# Nanobody substitutions against a phytochelatin synthase family protein

The target is a phytochelatin synthase family protein from Nostocales.

Target sequence: MSIRVEHFDKPSMTLEAFTREVEAAVCDENDVHILNFNTRIAHENPSLEGGHFSLLADYEPETQEITIADTNPKRYTRFWKCPIGRIYAACVDKDSSSNRSRGMIVLRRKEKVNLAGNGVVHPAEIALNALHSE

Starting nanobody, numbered sequentially along the chain: QVQLVESGGGLVQPGGRLRLSCAASGFTGGIRKTQWYRQSPGTERELVAAIFRKGGIPDYGDSVKGRFTISRDNAKTTVYLEMNSLKPEDTATYYCSAIEGPTEYWGRGTQVTVSS

Backbone model:
Amino acid sequence: MSIRVEHFDKPSMTLEAFTREVEAAVCDENDVHILNFNTRIAHENPSLEGGHFSLLADYEPETQEITIADTNPKRYTRFWKCPIGRIYAACVDKDSSSNRSRGMIVLRRKEKVNLAGNGVVHPAEIALNALHSE
Amino acid sequence: QVQLVESGGGLVQPGGRLRLSCAASGFTGGIRKTQWYRQSPGTERELVAAIFRKGGIPDYGDSVKGRFTISRDNAKTTVYLEMNSLKPEDTATYYCSAIEGPTEYWGRGTQVTVSS
């Protein structure tokens, strides 16, 4: 499995570049895109706190809405929608603990594995378990 | 020509199990999301479960969490709904829906009846 970490503080990571990646990503069954964003910006709610990790689930180009999956093995999956520009701004936001922008993590399985056995585990569940346990 | 065909419905006793299938054909682009809805007479359709193409992420309605499982085959042409611990309240017509681009497509439905 390969890991790519993208902070949104470099010039090449524009809204346009992020949008192109999201459009390609939602057609890919194997990659997992984990978004790291400021919740206050994403939800337009100043009472919320801090950063959060969630999965990219879908994107609708005609409405420019991104669907975020807040999958957690210790709680129920929650889905919500947001304009892609707002999520981008929430990912650009600086993380005070790292002194870098937030961004995203891309996990890709390097080798296709036959999952026809019992206990099939989806890549998204593996990624969320890893993120939650840190 | 786009087609969704549901199968696997039937009559089952409370506590029983069924497996519904939704076979998709004729789609030329990528299906982004496949869904199961159900409807009882006199009610609105309710989301039962969905599976996103991205990462195979599942979603479930509150009334079926822990009892139903949505999955997709390796060829990605058939989506399943495994229904366990069935209750009389699960009696409904179950519809498969698929989203390709901006368009939502529907099957004709399959009947599930849970009765002693």

All structures here are computed, and every outcome is a prediction drawn from the modelled interface rather than a measurement.

## 1. R32Y

With R32Y, the modelled interface deteriorates sharply. In the parent, R32 in CDR1 lies against target D58, forms salt bridges with D58 and E60, and hydrogen bonds to the backbone of Y59. The tyrosine variant cannot be placed reliably on the target. A neutral ring probably makes a poor replacement for a flexible, positively charged side chain at this acidic patch.

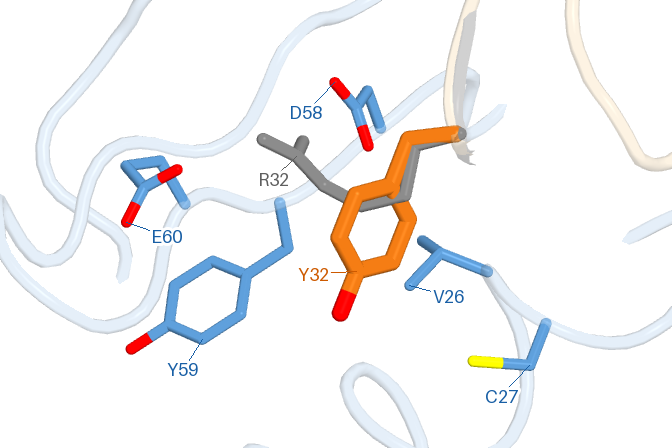
R32Y laid onto the parent's pose near target D58, Y59 and E60, with the old side chain gray, the new one orange and target residues blue. In every panel, a dashed line is a polar contact in that particular model; the text follows the consensus of the predictions, so the two can differ.

## 2. R32S

The predicted effect of R32S is strongly negative, and no dependable pose emerges. Serine is small and polar, but has neither the charge nor the reach that arginine uses at target D58 and E60. Since a small replacement fares as badly as a bulky one, losing arginine's interactions is a likelier cause than crowding alone.

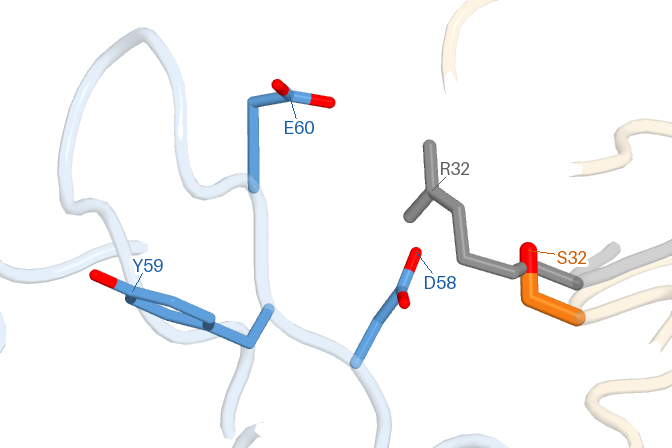
R32S beside target D58, Y59 and E60.

## 3. R53M/I57N

R53M/I57N, both in CDR2, underperforms badly in silico. The parent's R53 touches target C27 and E29, with a hydrogen bond to the C27 backbone and a salt bridge to E29. Binder I57 rests on a hydrophobic surface made of target L55, A57, A69, F79 and A124.

Methionine removes a charge, while asparagine brings a polar amide to a greasy patch. Either could explain why the binding mode becomes uncertain, and this design cannot separate them.

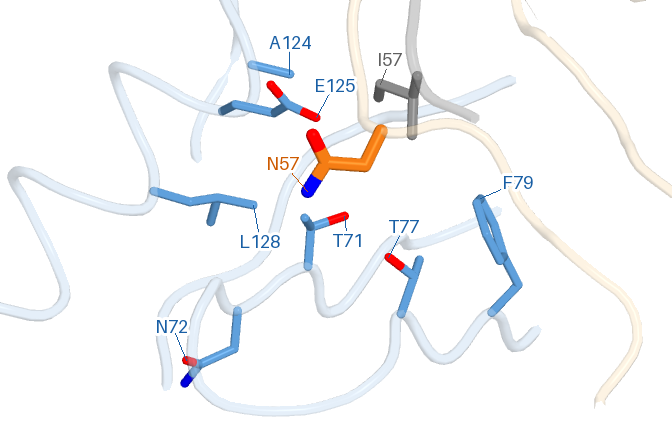
I57N laid onto the parent's pose, with target T77, F79 and A124 among the residues drawn.

## 4. R32K

R32K makes the modelled interface deteriorate. Lysine keeps the salt bridges to target D58 and E60, but the packing on D58 and the hydrogen bond to the Y59 backbone disappear, and the pose shifts. Positive charge seems to do only part of the job: arginine's broad guanidinium group can engage carboxylates and backbone together more easily than lysine's amine.

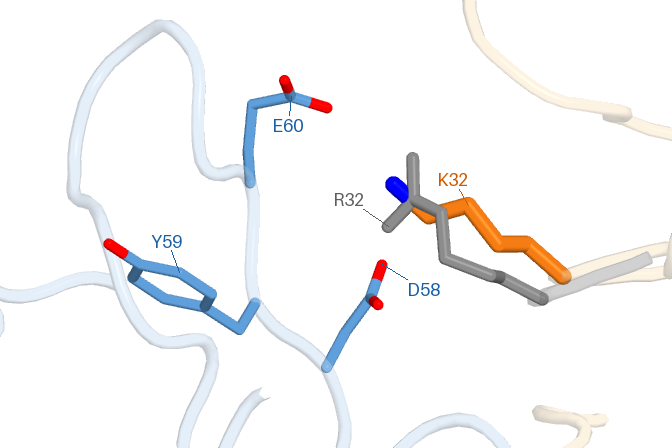
R32K next to target D58, Y59 and E60.

## 5. K54A

The modelled interface improves with K54A. The CDR2 lysine hydrogen bonds to target H33 and the backbones of A25 and D31, while pressing against A25, V26, H33, L56 and A57. Alanine keeps only the V26 contact, and binder R32 now reaches V26 too.

The lost contacts do not explain a gain. Possibly, fitting a long, charged side chain into this pocket without a salt bridge costs more than its hydrogen bonds return. The K54A design becomes the parent.

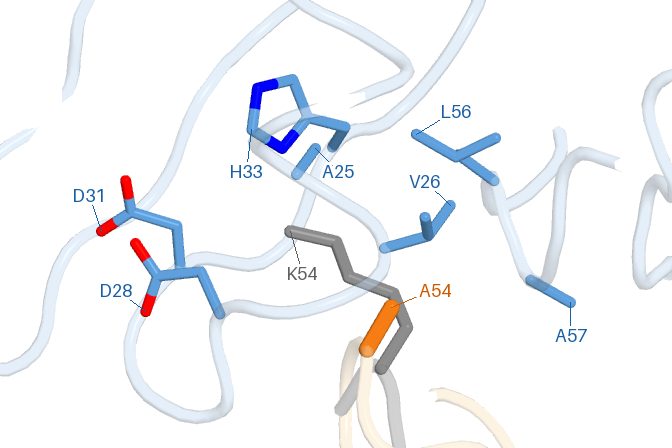
K54A with target A25, V26, D31, H33, L56 and A57.

## 6. P58L

P58L leaves the modelled interface essentially unchanged. The CDR2 proline only grazes target F79, whereas leucine reaches L115 and A116. Elsewhere, binder A54 meets target A57 and binder R72 forms a salt bridge with target E29. These additions bring no clear predicted benefit, so the parent keeps its proline.

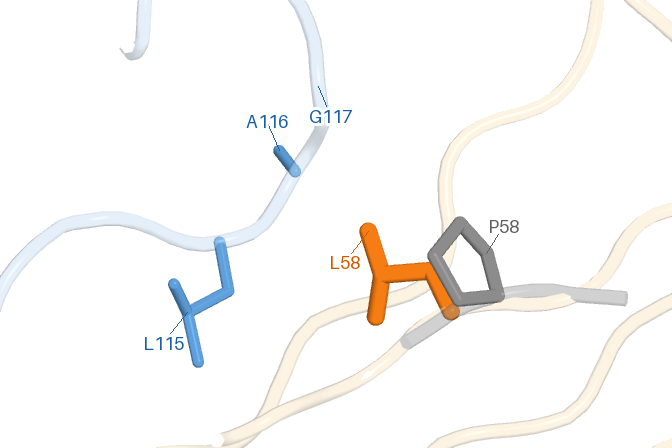
P58L near target L115, A116 and G117.

## 7. G101H

In silico, G101H performs about as well as the parent. The CDR3 glycine just brushes target E60, while histidine lies against P61 and E62, and the salt bridge from binder R72 to target E29 appears again. There is evidently room for a ring beside this loop, but filling it seems to add little. The substitution is not kept.

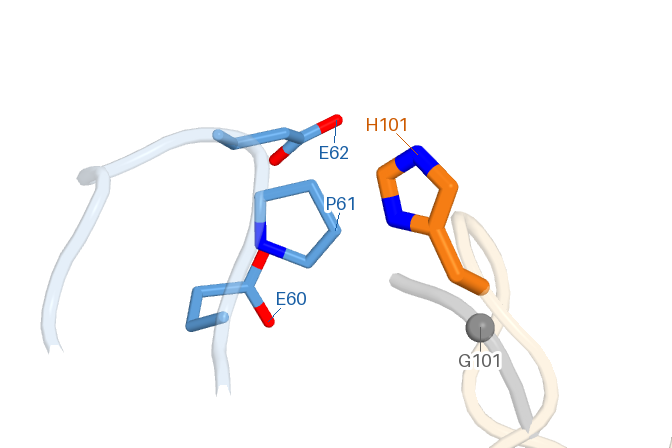
G101H alongside target E60, P61 and E62.

## 8. G30Y/I57V

For G30Y/I57V the predicted effect is heavily negative, with no trustworthy placement of the binder. In the parent, CDR1 residue G30 makes a glancing contact with target C27, and I57 covers target L55, A57, A69 and F79.

Tyrosine could crowd CDR1 or restrict a backbone shape that glycine allows. Valine stays hydrophobic but is shorter, so it might underfill the patch. Neither can be singled out as the cause.

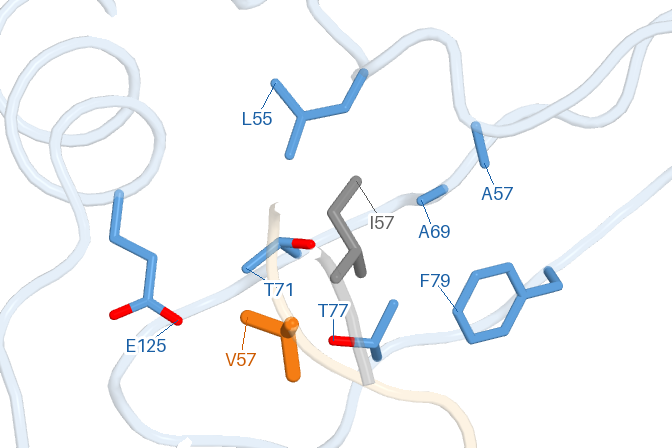
I57V laid onto the parent's pose, facing target L55, A57, A69 and F79.

## 9. F52H/G55R

The modelled interface deteriorates severely under F52H/G55R. Both positions are in CDR2: F52 sits on target A57, D58 and F79, and G55 lightly touches target D31, V32 and H122. The variant has no convincing pose. Histidine makes the ring smaller and more polar, and arginine adds considerable bulk where there was no side chain, so either or both may be responsible.

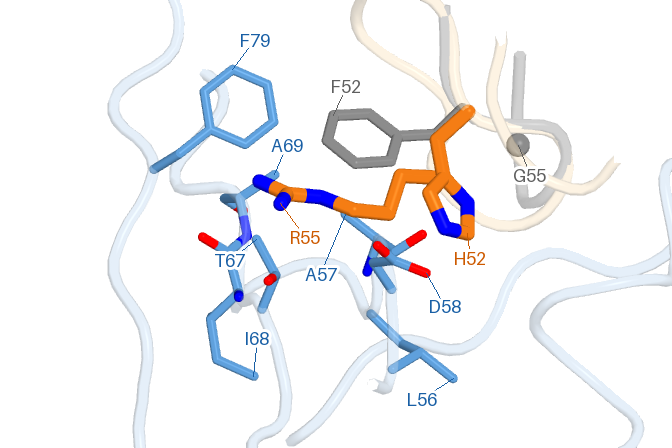
F52H/G55R laid onto the parent's pose, with target L56, A57, D58, A69 and F79 among the residues drawn.

## 10. I99K/P102T

I99K/P102T, in CDR3, outperforms the parent in silico. I99 has no persistent contact with the target, whereas K99 forms a salt bridge with target E60. Proline at 102 touches target E62, and threonine extends that contact to P61. The pose also shifts.

Another positive charge plausibly suits this acidic stretch, and replacing proline may let the loop settle differently. The gain belongs to the pair, and both substitutions pass into the new parent.

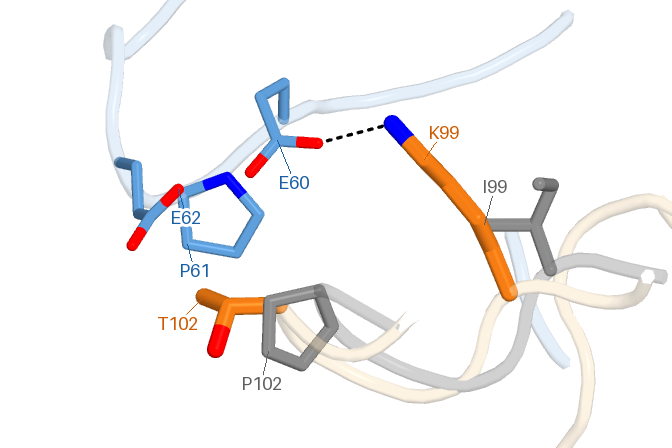
I99K/P102T beside target E60, P61 and E62.

## 11. R32F

R32F falls far below the parent in silico. Arginine here touches target V26 as well as making its salt bridges to D58 and E60 and its hydrogen bond to the Y59 backbone. Phenylalanine could in principle pack against valine, but offers none of the polar interactions, and the model finds no reliable binding mode. K99, which also pairs with target E60, apparently cannot make up for the loss.

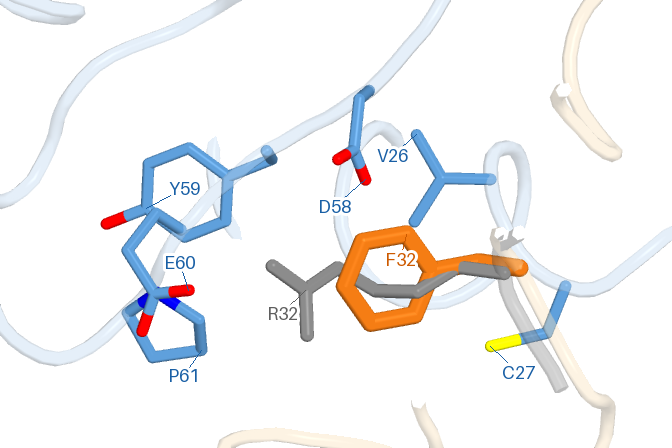
R32F laid onto the parent's pose near target V26, D58, Y59 and E60.

## 12. T102N

The predicted effect of T102N is neutral. Threonine touches target P61 and E62, while asparagine retains only E62. This suggests that the P61 contact contributes little and that the position tolerates another modest polar side chain. T102 stays in the parent.

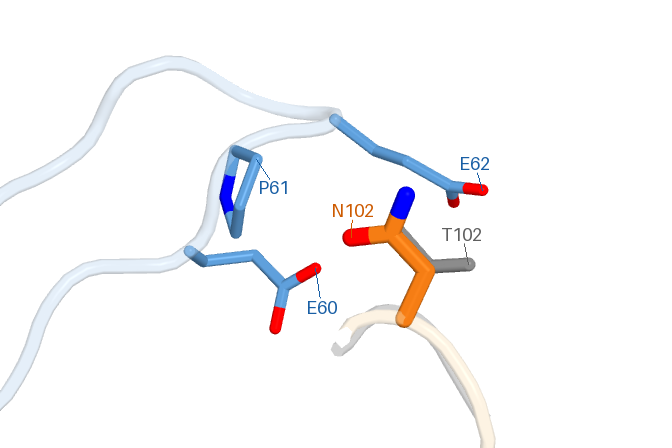
T102N with target E60, P61 and E62.

## 13. F52R

With F52R the predicted effect is strongly negative. Phenylalanine's contacts with target A57, D58 and F79 give way to an unresolved pose. Although D58 is acidic, A57 and F79 probably call for a flat, nonpolar partner. This time position 52 changes alone, which supports its importance and fits the earlier F52H/G55R result without settling what G55R does.

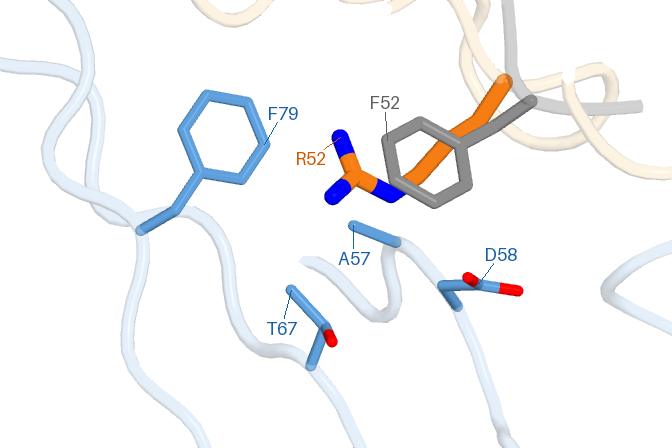
F52R near target A57, D58, T67 and F79.

## 14. T102S

T102S improves the modelled interface. Serine gives up threonine's packing on target P61 and E62 and instead hydrogen bonds to E60. Without the branching methyl group, the hydroxyl may turn more easily toward that residue. Asparagine makes no such bond, so geometry appears to matter beyond polarity. S102 is carried forward.

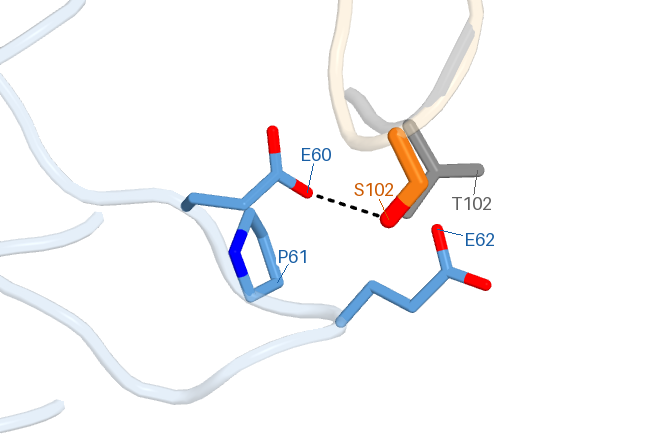
T102S next to target E60, P61 and E62.

## 15. T103G/E104R

The modelled interface holds steady with T103G/E104R. Neither CDR3 position contacts the target consistently before or after, although binder S102 picks up a contact with target E62. The charge reversal is probably too far from the acidic patch to help. The parent is retained.

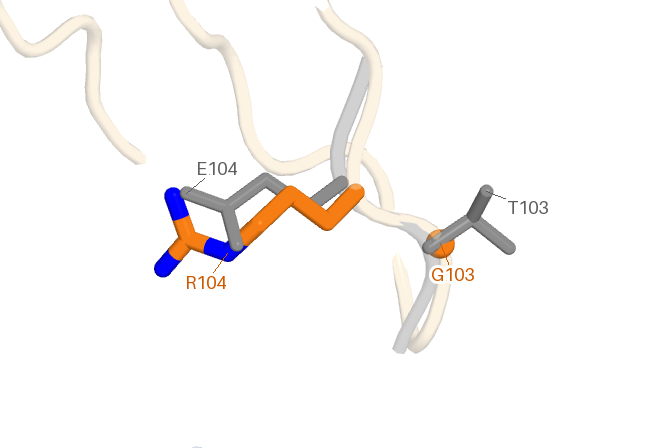
T103G/E104R, with no target residue close enough to be drawn.

## 16. G56S

G56S makes no appreciable difference in silico. Neither glycine nor serine at this CDR2 position has a lasting target contact. Binder R32 loses its packing on target D58 but keeps the salt bridge, which may be the more important interaction. The substitution is set aside.

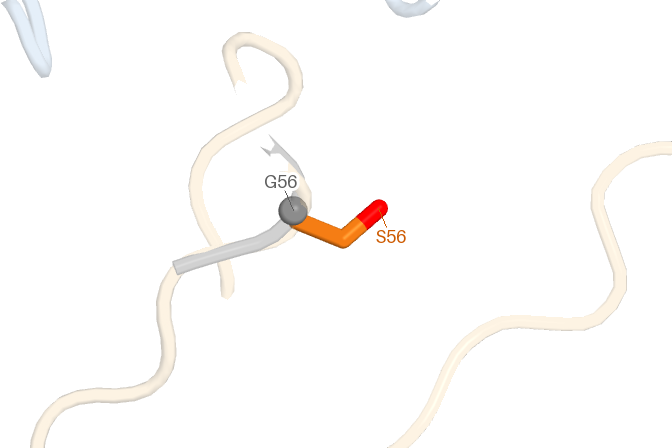
G56S, with no target residue near enough to be shown.

## 17. R32K

On the current parent, R32K underperforms in silico. Lysine keeps the V26 contact, the D58 salt bridge and the Y59 backbone hydrogen bond on the target, and adds a contact with C27. However, it loses the E60 salt bridge and the packing on D58 and E60, and binder K33 loses its salt bridge to D58.

New hydrogen bonds from binder R53 to the target C27 backbone and from binder S102 to target E62 do not compensate. Lysine gives up different interactions than in design 4, suggesting that it cannot hold the whole network at once. R32 stays.

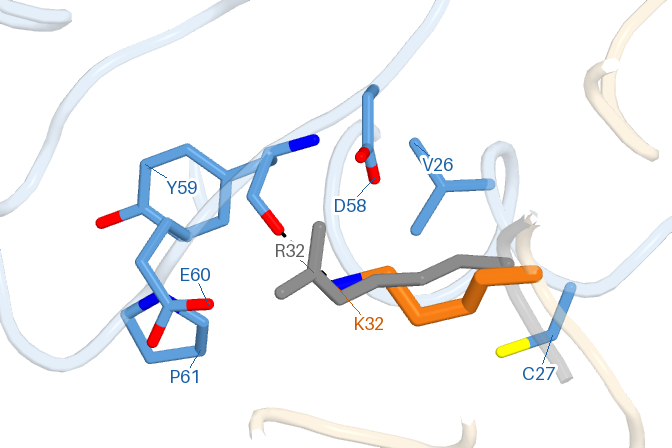
R32K with target V26, C27, D58, Y59, E60 and P61.

## The resulting nanobody

The best design overall is design 14, which carries K54A/I99K/P102S relative to the start. It far outperforms the starting nanobody in silico, though confidence in its predicted interface is only moderate.

Final sequence: QVQLVESGGGLVQPGGRLRLSCAASGFTGGIRKTQWYRQSPGTERELVAAIFRAGGIPDYGDSVKGRFTISRDNAKTTVYLEMNSLKPEDTATYYCSAKEGSTEYWGRGTQVTVSS

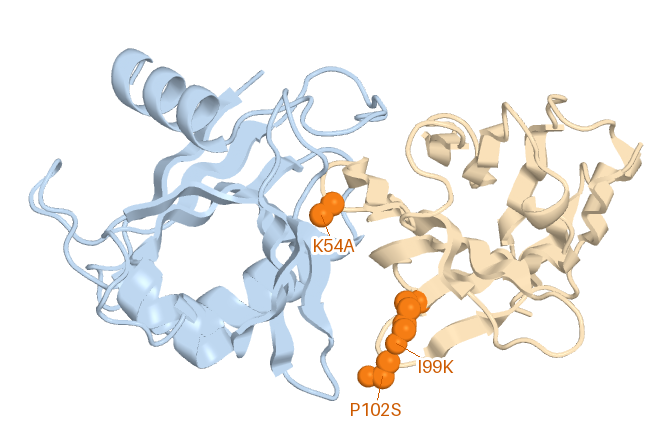
The whole final complex, with the target pale blue, the binder pale orange and the side chains that differ from the start as orange spheres.

## What this target wants from a binder

The predictions favor positive charge and well-placed hydrogen bond donors facing target D58 to E60. Binder R32 is central, and arginine beats every replacement tried, including lysine. Around it, binder K33 pairs with target D58, while K99 and S102 engage E60. Serine is the preferred residue tested at 102; K99 is introduced only as part of a pair.

They also favor nonpolar side chains over target L55, A57, A69 and F79, supplied by binder F52 and I57, and alanine over lysine at 54. The case for I57 rests on its contacts and on double substitutions, as does that for R53, which lies along target V26 to E29. Binder D59 on target F79, and framework K65 and G66 on target Y76, complete the interface but are untested.

Avoid neutral residues at 32 and arginine at 52, and be cautious about enlarging G30 or G55. Extra peripheral packing from 58 or 101, and the substitutions tried at the noncontacting positions 56, 103 and 104, offer no clear predicted gain.